The surface we are looking at is mostly loops, with helices at its edges. It offers a binder prolines, isoleucines and aromatic rings, with a few charged side chains among them. It belongs to a DUF59 domain-containing protein from the Bacteroidota/Chlorobiota group.

Here is the target: MITKEAALEAIKDVMHPAINFSLLDLGIVKHVSTDEDIVYVTFAFPFPNIPIADTLIKSISEPLEKMGAEVRADMVLMTEAEKQRFLEMEHQAWKGLEEE

And here is our starting nanobody: QLQLVESGGGLVQPGGSLRLSCEASGFIVRVSNMGWYRQAPGKQRELVAFIYLLGDTDYADSVKGRFTISRDNAKNTVYLQMNSLRPEDTAIYYCAKAKSTMAPFGSEEDLYWGKGTPVTVSS

Predicted structure:
Amino acid sequence: MITKEAALEAIKDVMHPAINFSLLDLGIVKHVSTDEDIVYVTFAFPFPNIPIADTLIKSISEPLEKMGAEVRADMVLMTEAEKQRFLEMEHQAWKGLEEE
Amino acid sequence: QLQLVESGGGLVQPGGSLRLSCEASGFIVRVSNMGWYRQAPGKQRELVAFIYLLGDTDYADSVKGRFTISRDNAKNTVYLQMNSLRPEDTAIYYCAKAKSTMAPFGSEEDLYWGKGTPVTVSS
């Protein structure tokens, strides 16, 4: 039996590899729900066919699987508003910027 | 200011080698998606090689096994080692950087571009 709260606790600090924000804060993990030992995760991406999708999905699925979850992932595109918020956060906290 | 400065182009005989350099400023290469494109006279610009922020690489079929993309994080520089050069490799070579860590390949509007460095392969 896996609660939504336990699932969120397991993934809340998973960070983007190049942005100093978590995947939850960036809106890349859009929704989490649970049913017994199944954890449903909705990923939202700012572009289709992003080059690091598998790495991002695995960074969320692995900690959930370690707690005994069967992970079922779904992928959607961000809305325009979500995409603009993501791009602003990327600019603010991108690990590759030398100054702000 | 974001800048991409290519160097290392020139004239070389078929079968020869060149190493192109792309020195970056205003951003950190180590956590960026970067690549090389080329444009031959009268042709569309095409992807040659790309290095992802996580280190994975990808190449056009026409250059696989002959070209190697790499980076030197201490110098904030991306390289393209070009071996076994052919006349068909003659082009202006451009360094490019994705505008977002998550932007897709092959969309030229999602890239920042350098000025280019010419490469000529001729007998």

Numbering runs sequentially along each chain and follows no antibody scheme. Every structure and outcome is computed, and none is confirmed by experiment. Mutations are always in the binder, and each variant builds on the running best.

We begin with I28T, T101V and M102F. In CDR1, the binder's I28 makes a backbone hydrogen bond with target G96. In CDR3, T101 hydrogen-bonds to target E90, and M102 nestles among target I28, F45, P46, I50 and F86. Against the running best, this variant loses heavily on predicted affinity. No reliable pose emerges, but valine lacks threonine's hydroxyl, and a rigid ring may not fit where methionine does.

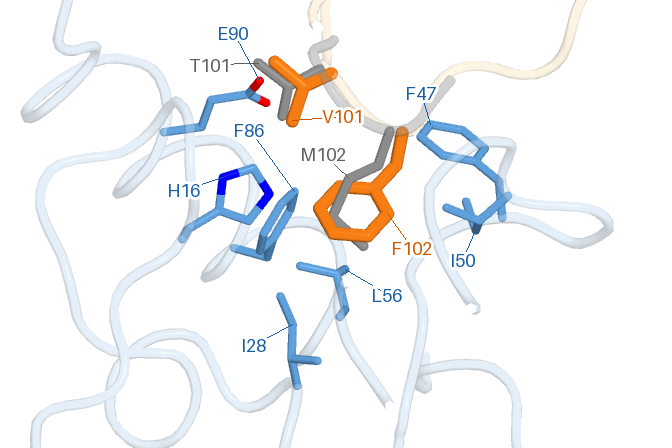
M102F and T101V near target F47, F86 and E90, with old side chains gray, new ones orange and target residues blue. Here and below, any dashes link polar atoms that lie close in one sampled model; the description keeps to bonds found in a majority of the models.

Next come T101P and A103L, both in CDR3. T101 also rests against target A18 and W94, and A103 against F47. Together they are a large setback for predicted binding, leaving the pose uncertain. Proline removes the hydroxyl and constrains the backbone, which could disrupt the bonds to target E90.

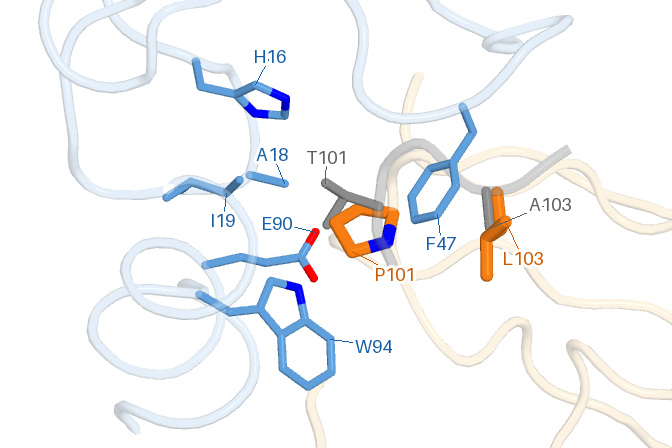
T101P and A103L beside target A18, F47, E90 and W94.

Now pair A103L with M102W, changing the neighbors that meet target F47 and the hydrophobic pocket around I50 and F86. We expect this binder to hold the target far more weakly. Its placement is unresolved; perhaps two larger side chains overcrowd the site.

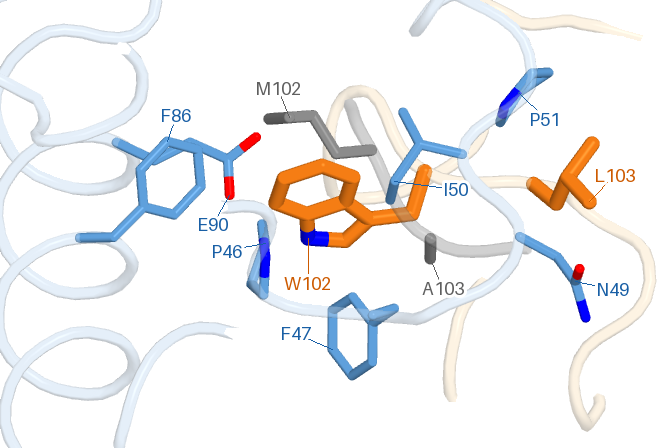
M102W and A103L with target P46, F47, I50 and F86.

Take G26K with M102V. G26, in CDR1, only grazes target E98, while M102 occupies that pocket. These mutations render the modelled binder much less sticky, with no dependable pose. A short, branched valine may not reach as far as methionine.

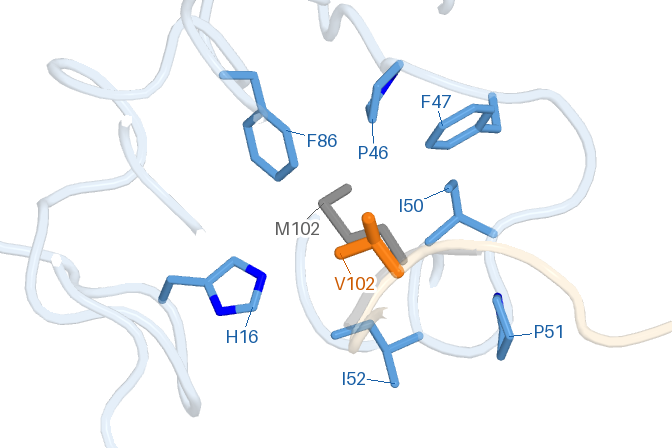
M102V among target P46, I50 and F86.

L53D and S100G involve two loops. L53, in CDR2, lies against target P17 and A18; S100, in CDR3, touches target F47 and hydrogen-bonds to E90. Against the running best, the pair is predicted to lose badly. The geometry is uncertain, but a charge on a nonpolar patch and a missing hydroxyl could both hurt.

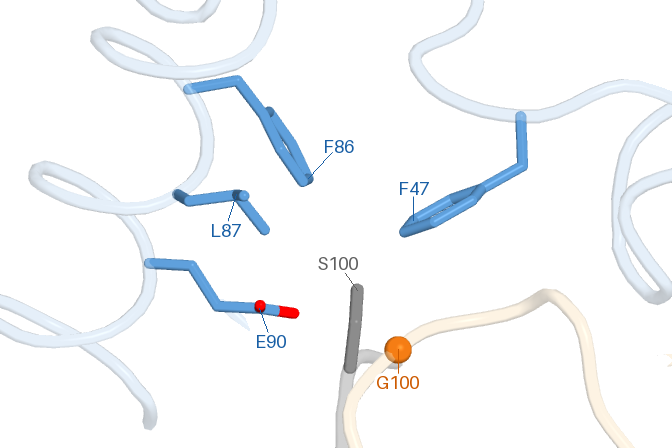
S100G near target F47 and E90, laid onto the earlier design's pose.

Consider I28M and A103D, where the old residues contact target G96 and F47, respectively. Of the two designs, the better predicted binder is the running best. The variant has no trustworthy pose, though aspartate seems a poor partner for a phenyl ring.

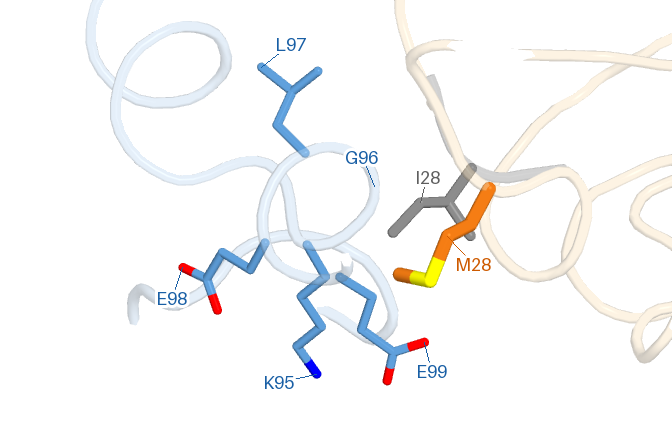
I28M alongside target K95, G96 and L97.

Now we have F27N, P104Y and F105E. F27, in CDR1, leans on target W94. In CDR3, P104 meets target F47, and F105 has no steady partner. This variant loses by a wide margin on computed affinity. Without a settled pose, I can only suggest that losing F27's ring or proline's stiffness matters.

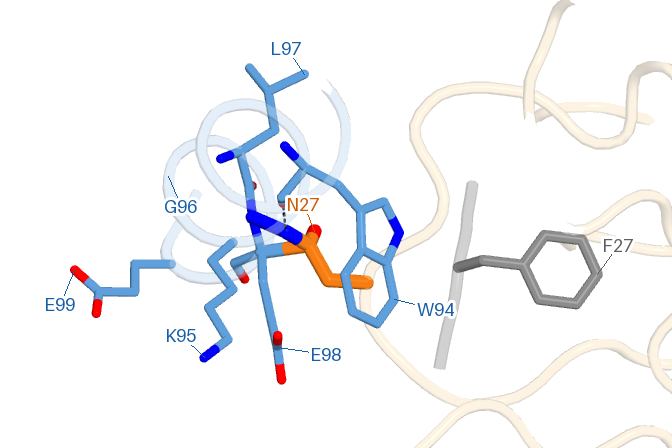
F27N near target W94, K95 and G96.

What about L54F with F105Y? L54, in CDR2, fits against target P17, I52 and T55, while F105 makes no lasting contact. Introduced here, they are a major setback for modelled binding. The binder cannot be placed reliably; phenylalanine may be too bulky for leucine's niche.

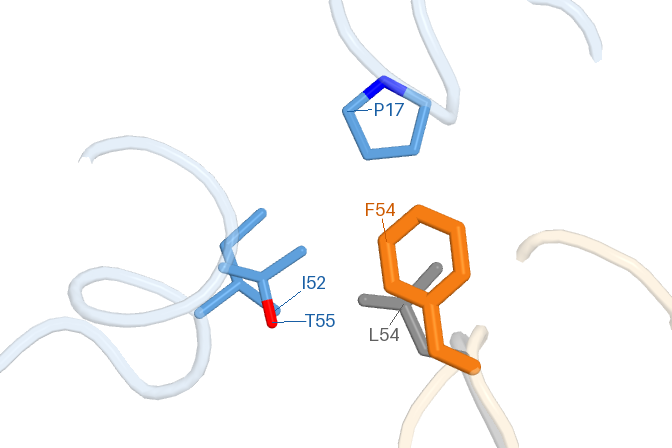
L54F with target P17, I52 and T55, overlaid on the earlier design's pose.

T101A and M102L return us to the residues facing target E90 and the pocket. With both in place, the binder is expected to bind far worse, and its pose is unclear. Alanine cannot make the side-chain hydrogen bond, and leucine, though hydrophobic, may have an unsuitable shape.

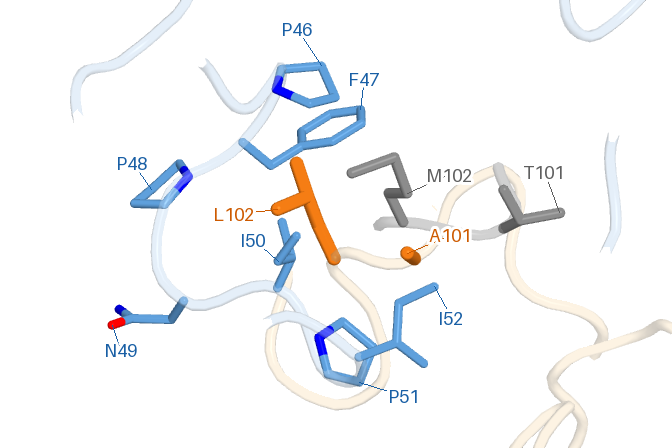
M102L and T101A near target P46, F47 and I50, on the earlier design's pose.

S100V and T101Y replace both small hydroxyl residues bonded to target E90. They leave the binder much less sticky in the prediction, with no convincing pose. Tyrosine keeps a hydroxyl, but probably holds it too far out.

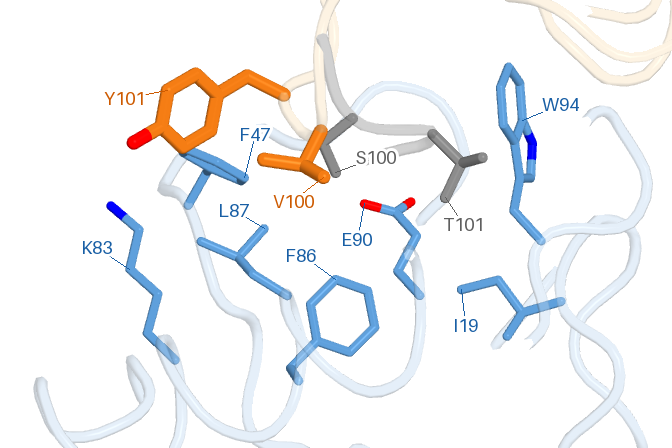
S100V and T101Y near target F47, E90 and W94, on the earlier design's pose.

Now try A103V and D110Y in CDR3. A103 sits against target F47, which D110 only brushes. Against the running best, the pair wins on predicted binding, so we carry both forward. Y110 now packs against F47, while V103 merely skims that region. Binder F105 gains a backbone hydrogen bond with target N49, although S100 loses its packing with target F47, and T101 with W94. An aromatic partner for F47 is a plausible explanation, but neither mutation is tested alone.

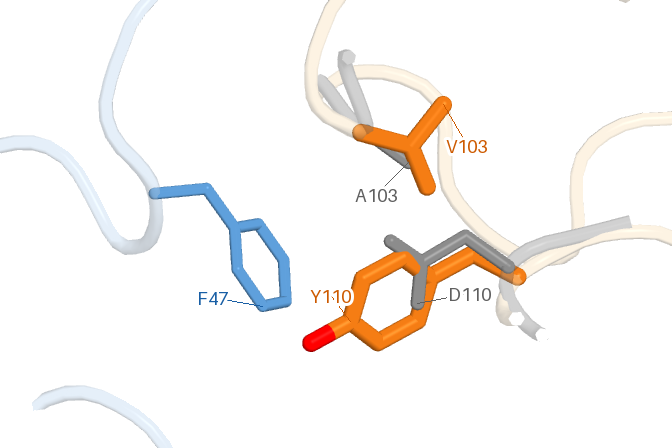
A103V and D110Y beside target F47.

On that background come I28S and F105P. Binder I28 touches target G96 and E98; F105 bonds to target N49 and rests on P51. Of the two designs, the running best has the stronger computed binding. S28 keeps G96 but loses E98, and P105 has no steady contact. Proline lacks a backbone NH, which may explain the missing bond to N49.

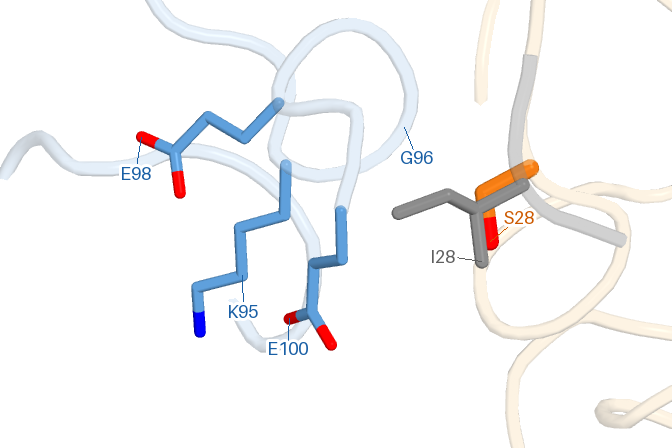
I28S near target G96 and E98.

Next are G26R, V31I and F105H. In CDR1, G26 has no regular partner, while V31 touches target K95 and W94, bonding to the latter through its backbone. F105 meets target N49 and P51. The variant loses heavily on predicted affinity. With no reliable pose, the contacts cannot tell us why.

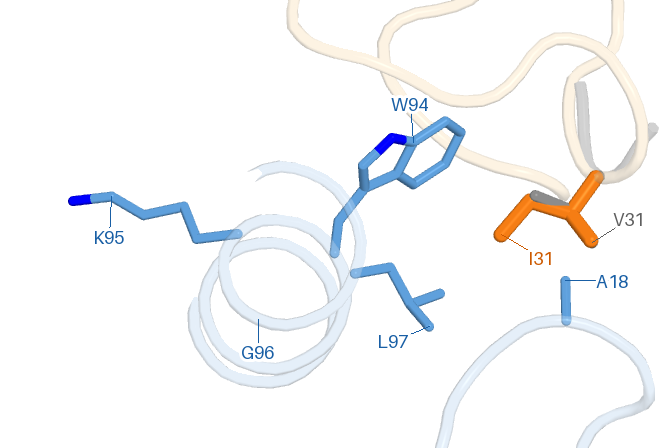
V31I among target A18, W94 and K95.

With S100T and T101D, we again change the partners of target E90; T101 also touches target H16 and A18. This is a severe setback for predicted binding. The pose is unresolved, but aspartate beside glutamate suggests charge repulsion.

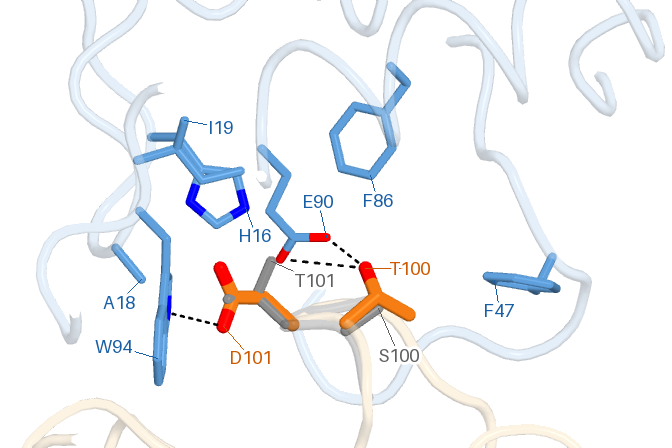
S100T and T101D with target H16, A18 and E90.

Over in CDR2, take Y52P and L53Y. Y52 lies on target P51, and L53 on P17 and A18. With these in place, we expect the binder to bind worse. P52 lets go of P51, and Y53 keeps only A18. Binder Y110 gains a hydrogen bond to target K83, but F105 loses its bond to N49. The reduced packing on the target's prolines probably contributes.

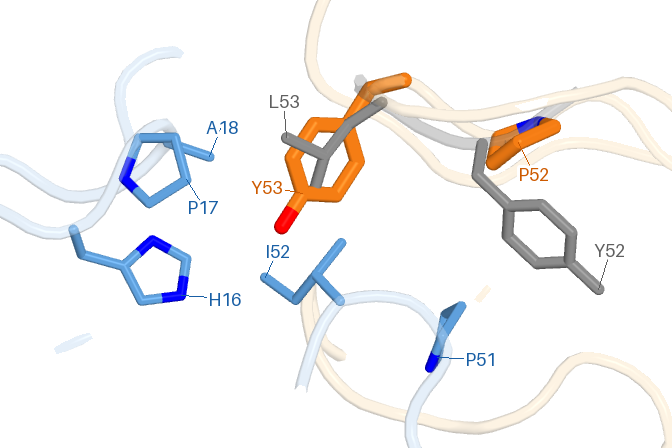
Y52P and L53Y near target P17, A18 and P51.

Y52W and P104L alter the residues resting on target P51 and F47, respectively. They make the modelled binder far less sticky, with no clear placement. Tryptophan may crowd its site, or leucine may loosen CDR3.

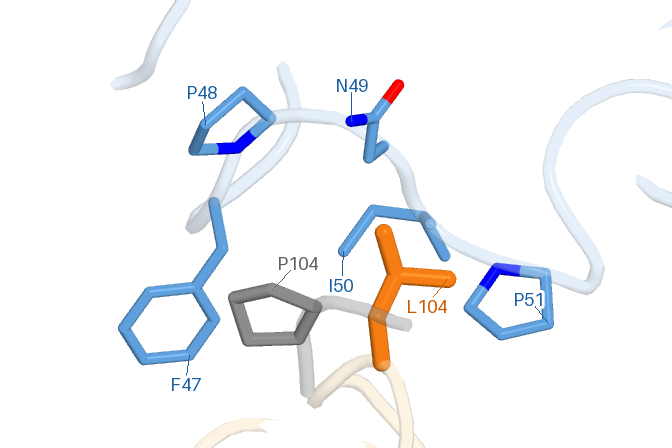
P104L near target F47 and P51, laid onto the earlier design's pose.

Now combine I28S with V31F. Binder I28 contacts target G96 and E98, and V31 contacts W94 and K95. Against the running best, this pair is predicted to win, and both mutations stay. F31 reaches target A18 while keeping K95 and the backbone bond to W94. S28 makes only glancing contact, and binder F27 slips off W94. Since I28S also appears in a losing variant, the larger ring at 31 is the likelier cause, though it is never isolated.

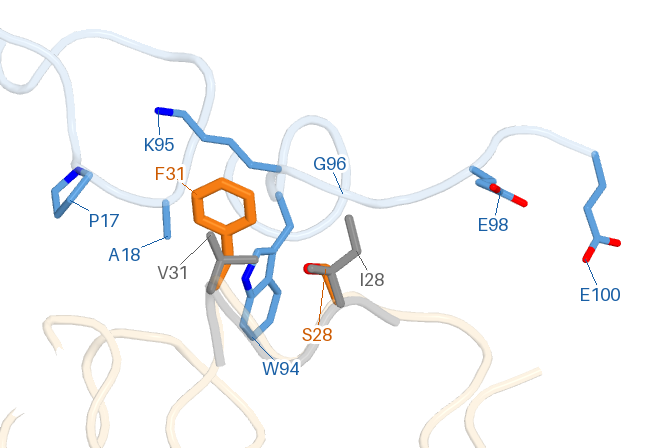
V31F and I28S with target A18, W94, K95 and G96.

Consider S32M, V103A and F105P. S32, in CDR1, grazes target W94; V103 rests on target F47, and F105 on P51, now without its bond to N49. Of the two designs, the better predicted binder is the variant, so we keep all three. M32 packs against W94, A103 retains F47, and P105 has no steady partner. Binder F27 regains W94, S100 regains F47, and S28 bonds to the backbone of target G96. Fuller coverage of W94 may help, and proline may cost less with the N49 bond already gone.

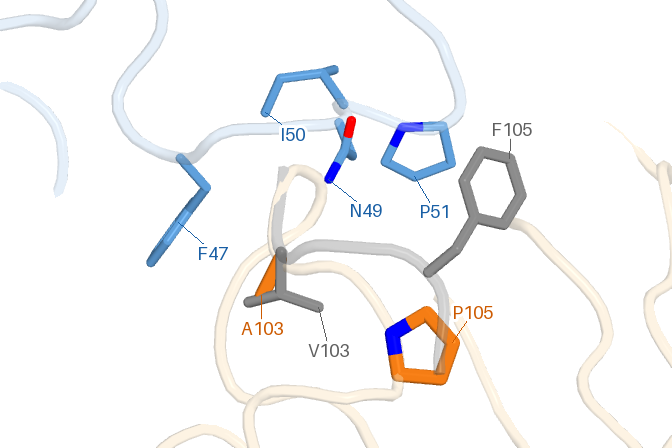
V103A and F105P beside target F47, N49 and P51.

That is our overall best. It carries I28S, V31F, S32M, F105P and D110Y, has a confidently modelled interface, and is predicted to bind far better than the start.

Here is its sequence: QLQLVESGGGLVQPGGSLRLSCEASGFSVRFMNMGWYRQAPGKQRELVAFIYLLGDTDYADSVKGRFTISRDNAKNTVYLQMNSLRPEDTAIYYCAKAKSTMAPPGSEEYLYWGKGTPVTVSS

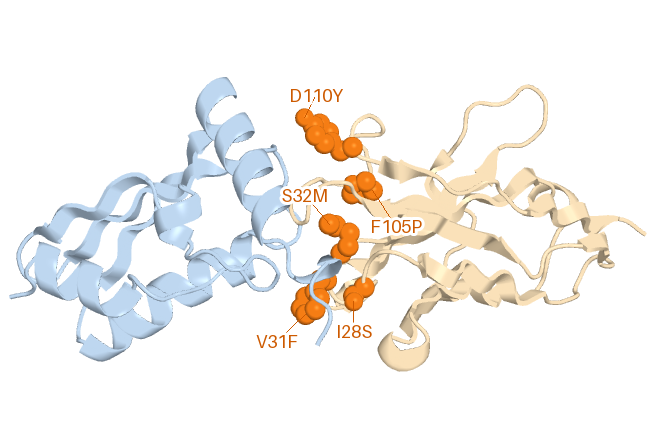
The whole final complex, with the target pale blue, the binder pale orange and side chains that differ from the start as orange spheres.

So what does this target want? Because mutations always come in groups, the lessons for single positions are inferences. The predictions favor a CDR3 with small hydroxyl residues, S100 and T101, bonded to target E90, and a flexible M102 in the hydrophobic pocket. Around target F47, they favor a small nonpolar residue at binder position 103, proline at 104 and tyrosine at 110. In CDR1, they favor hydrophobic F27, F31 and M32 around target W94, while position 28 holds target G96 through its backbone. In CDR2, they favor Y52, L53 and L54 covering target P51 and P17. What they disfavor is charge against the nonpolar patches, extra bulk in CDR2 and, most consistently, changes to binder positions 100 through 102.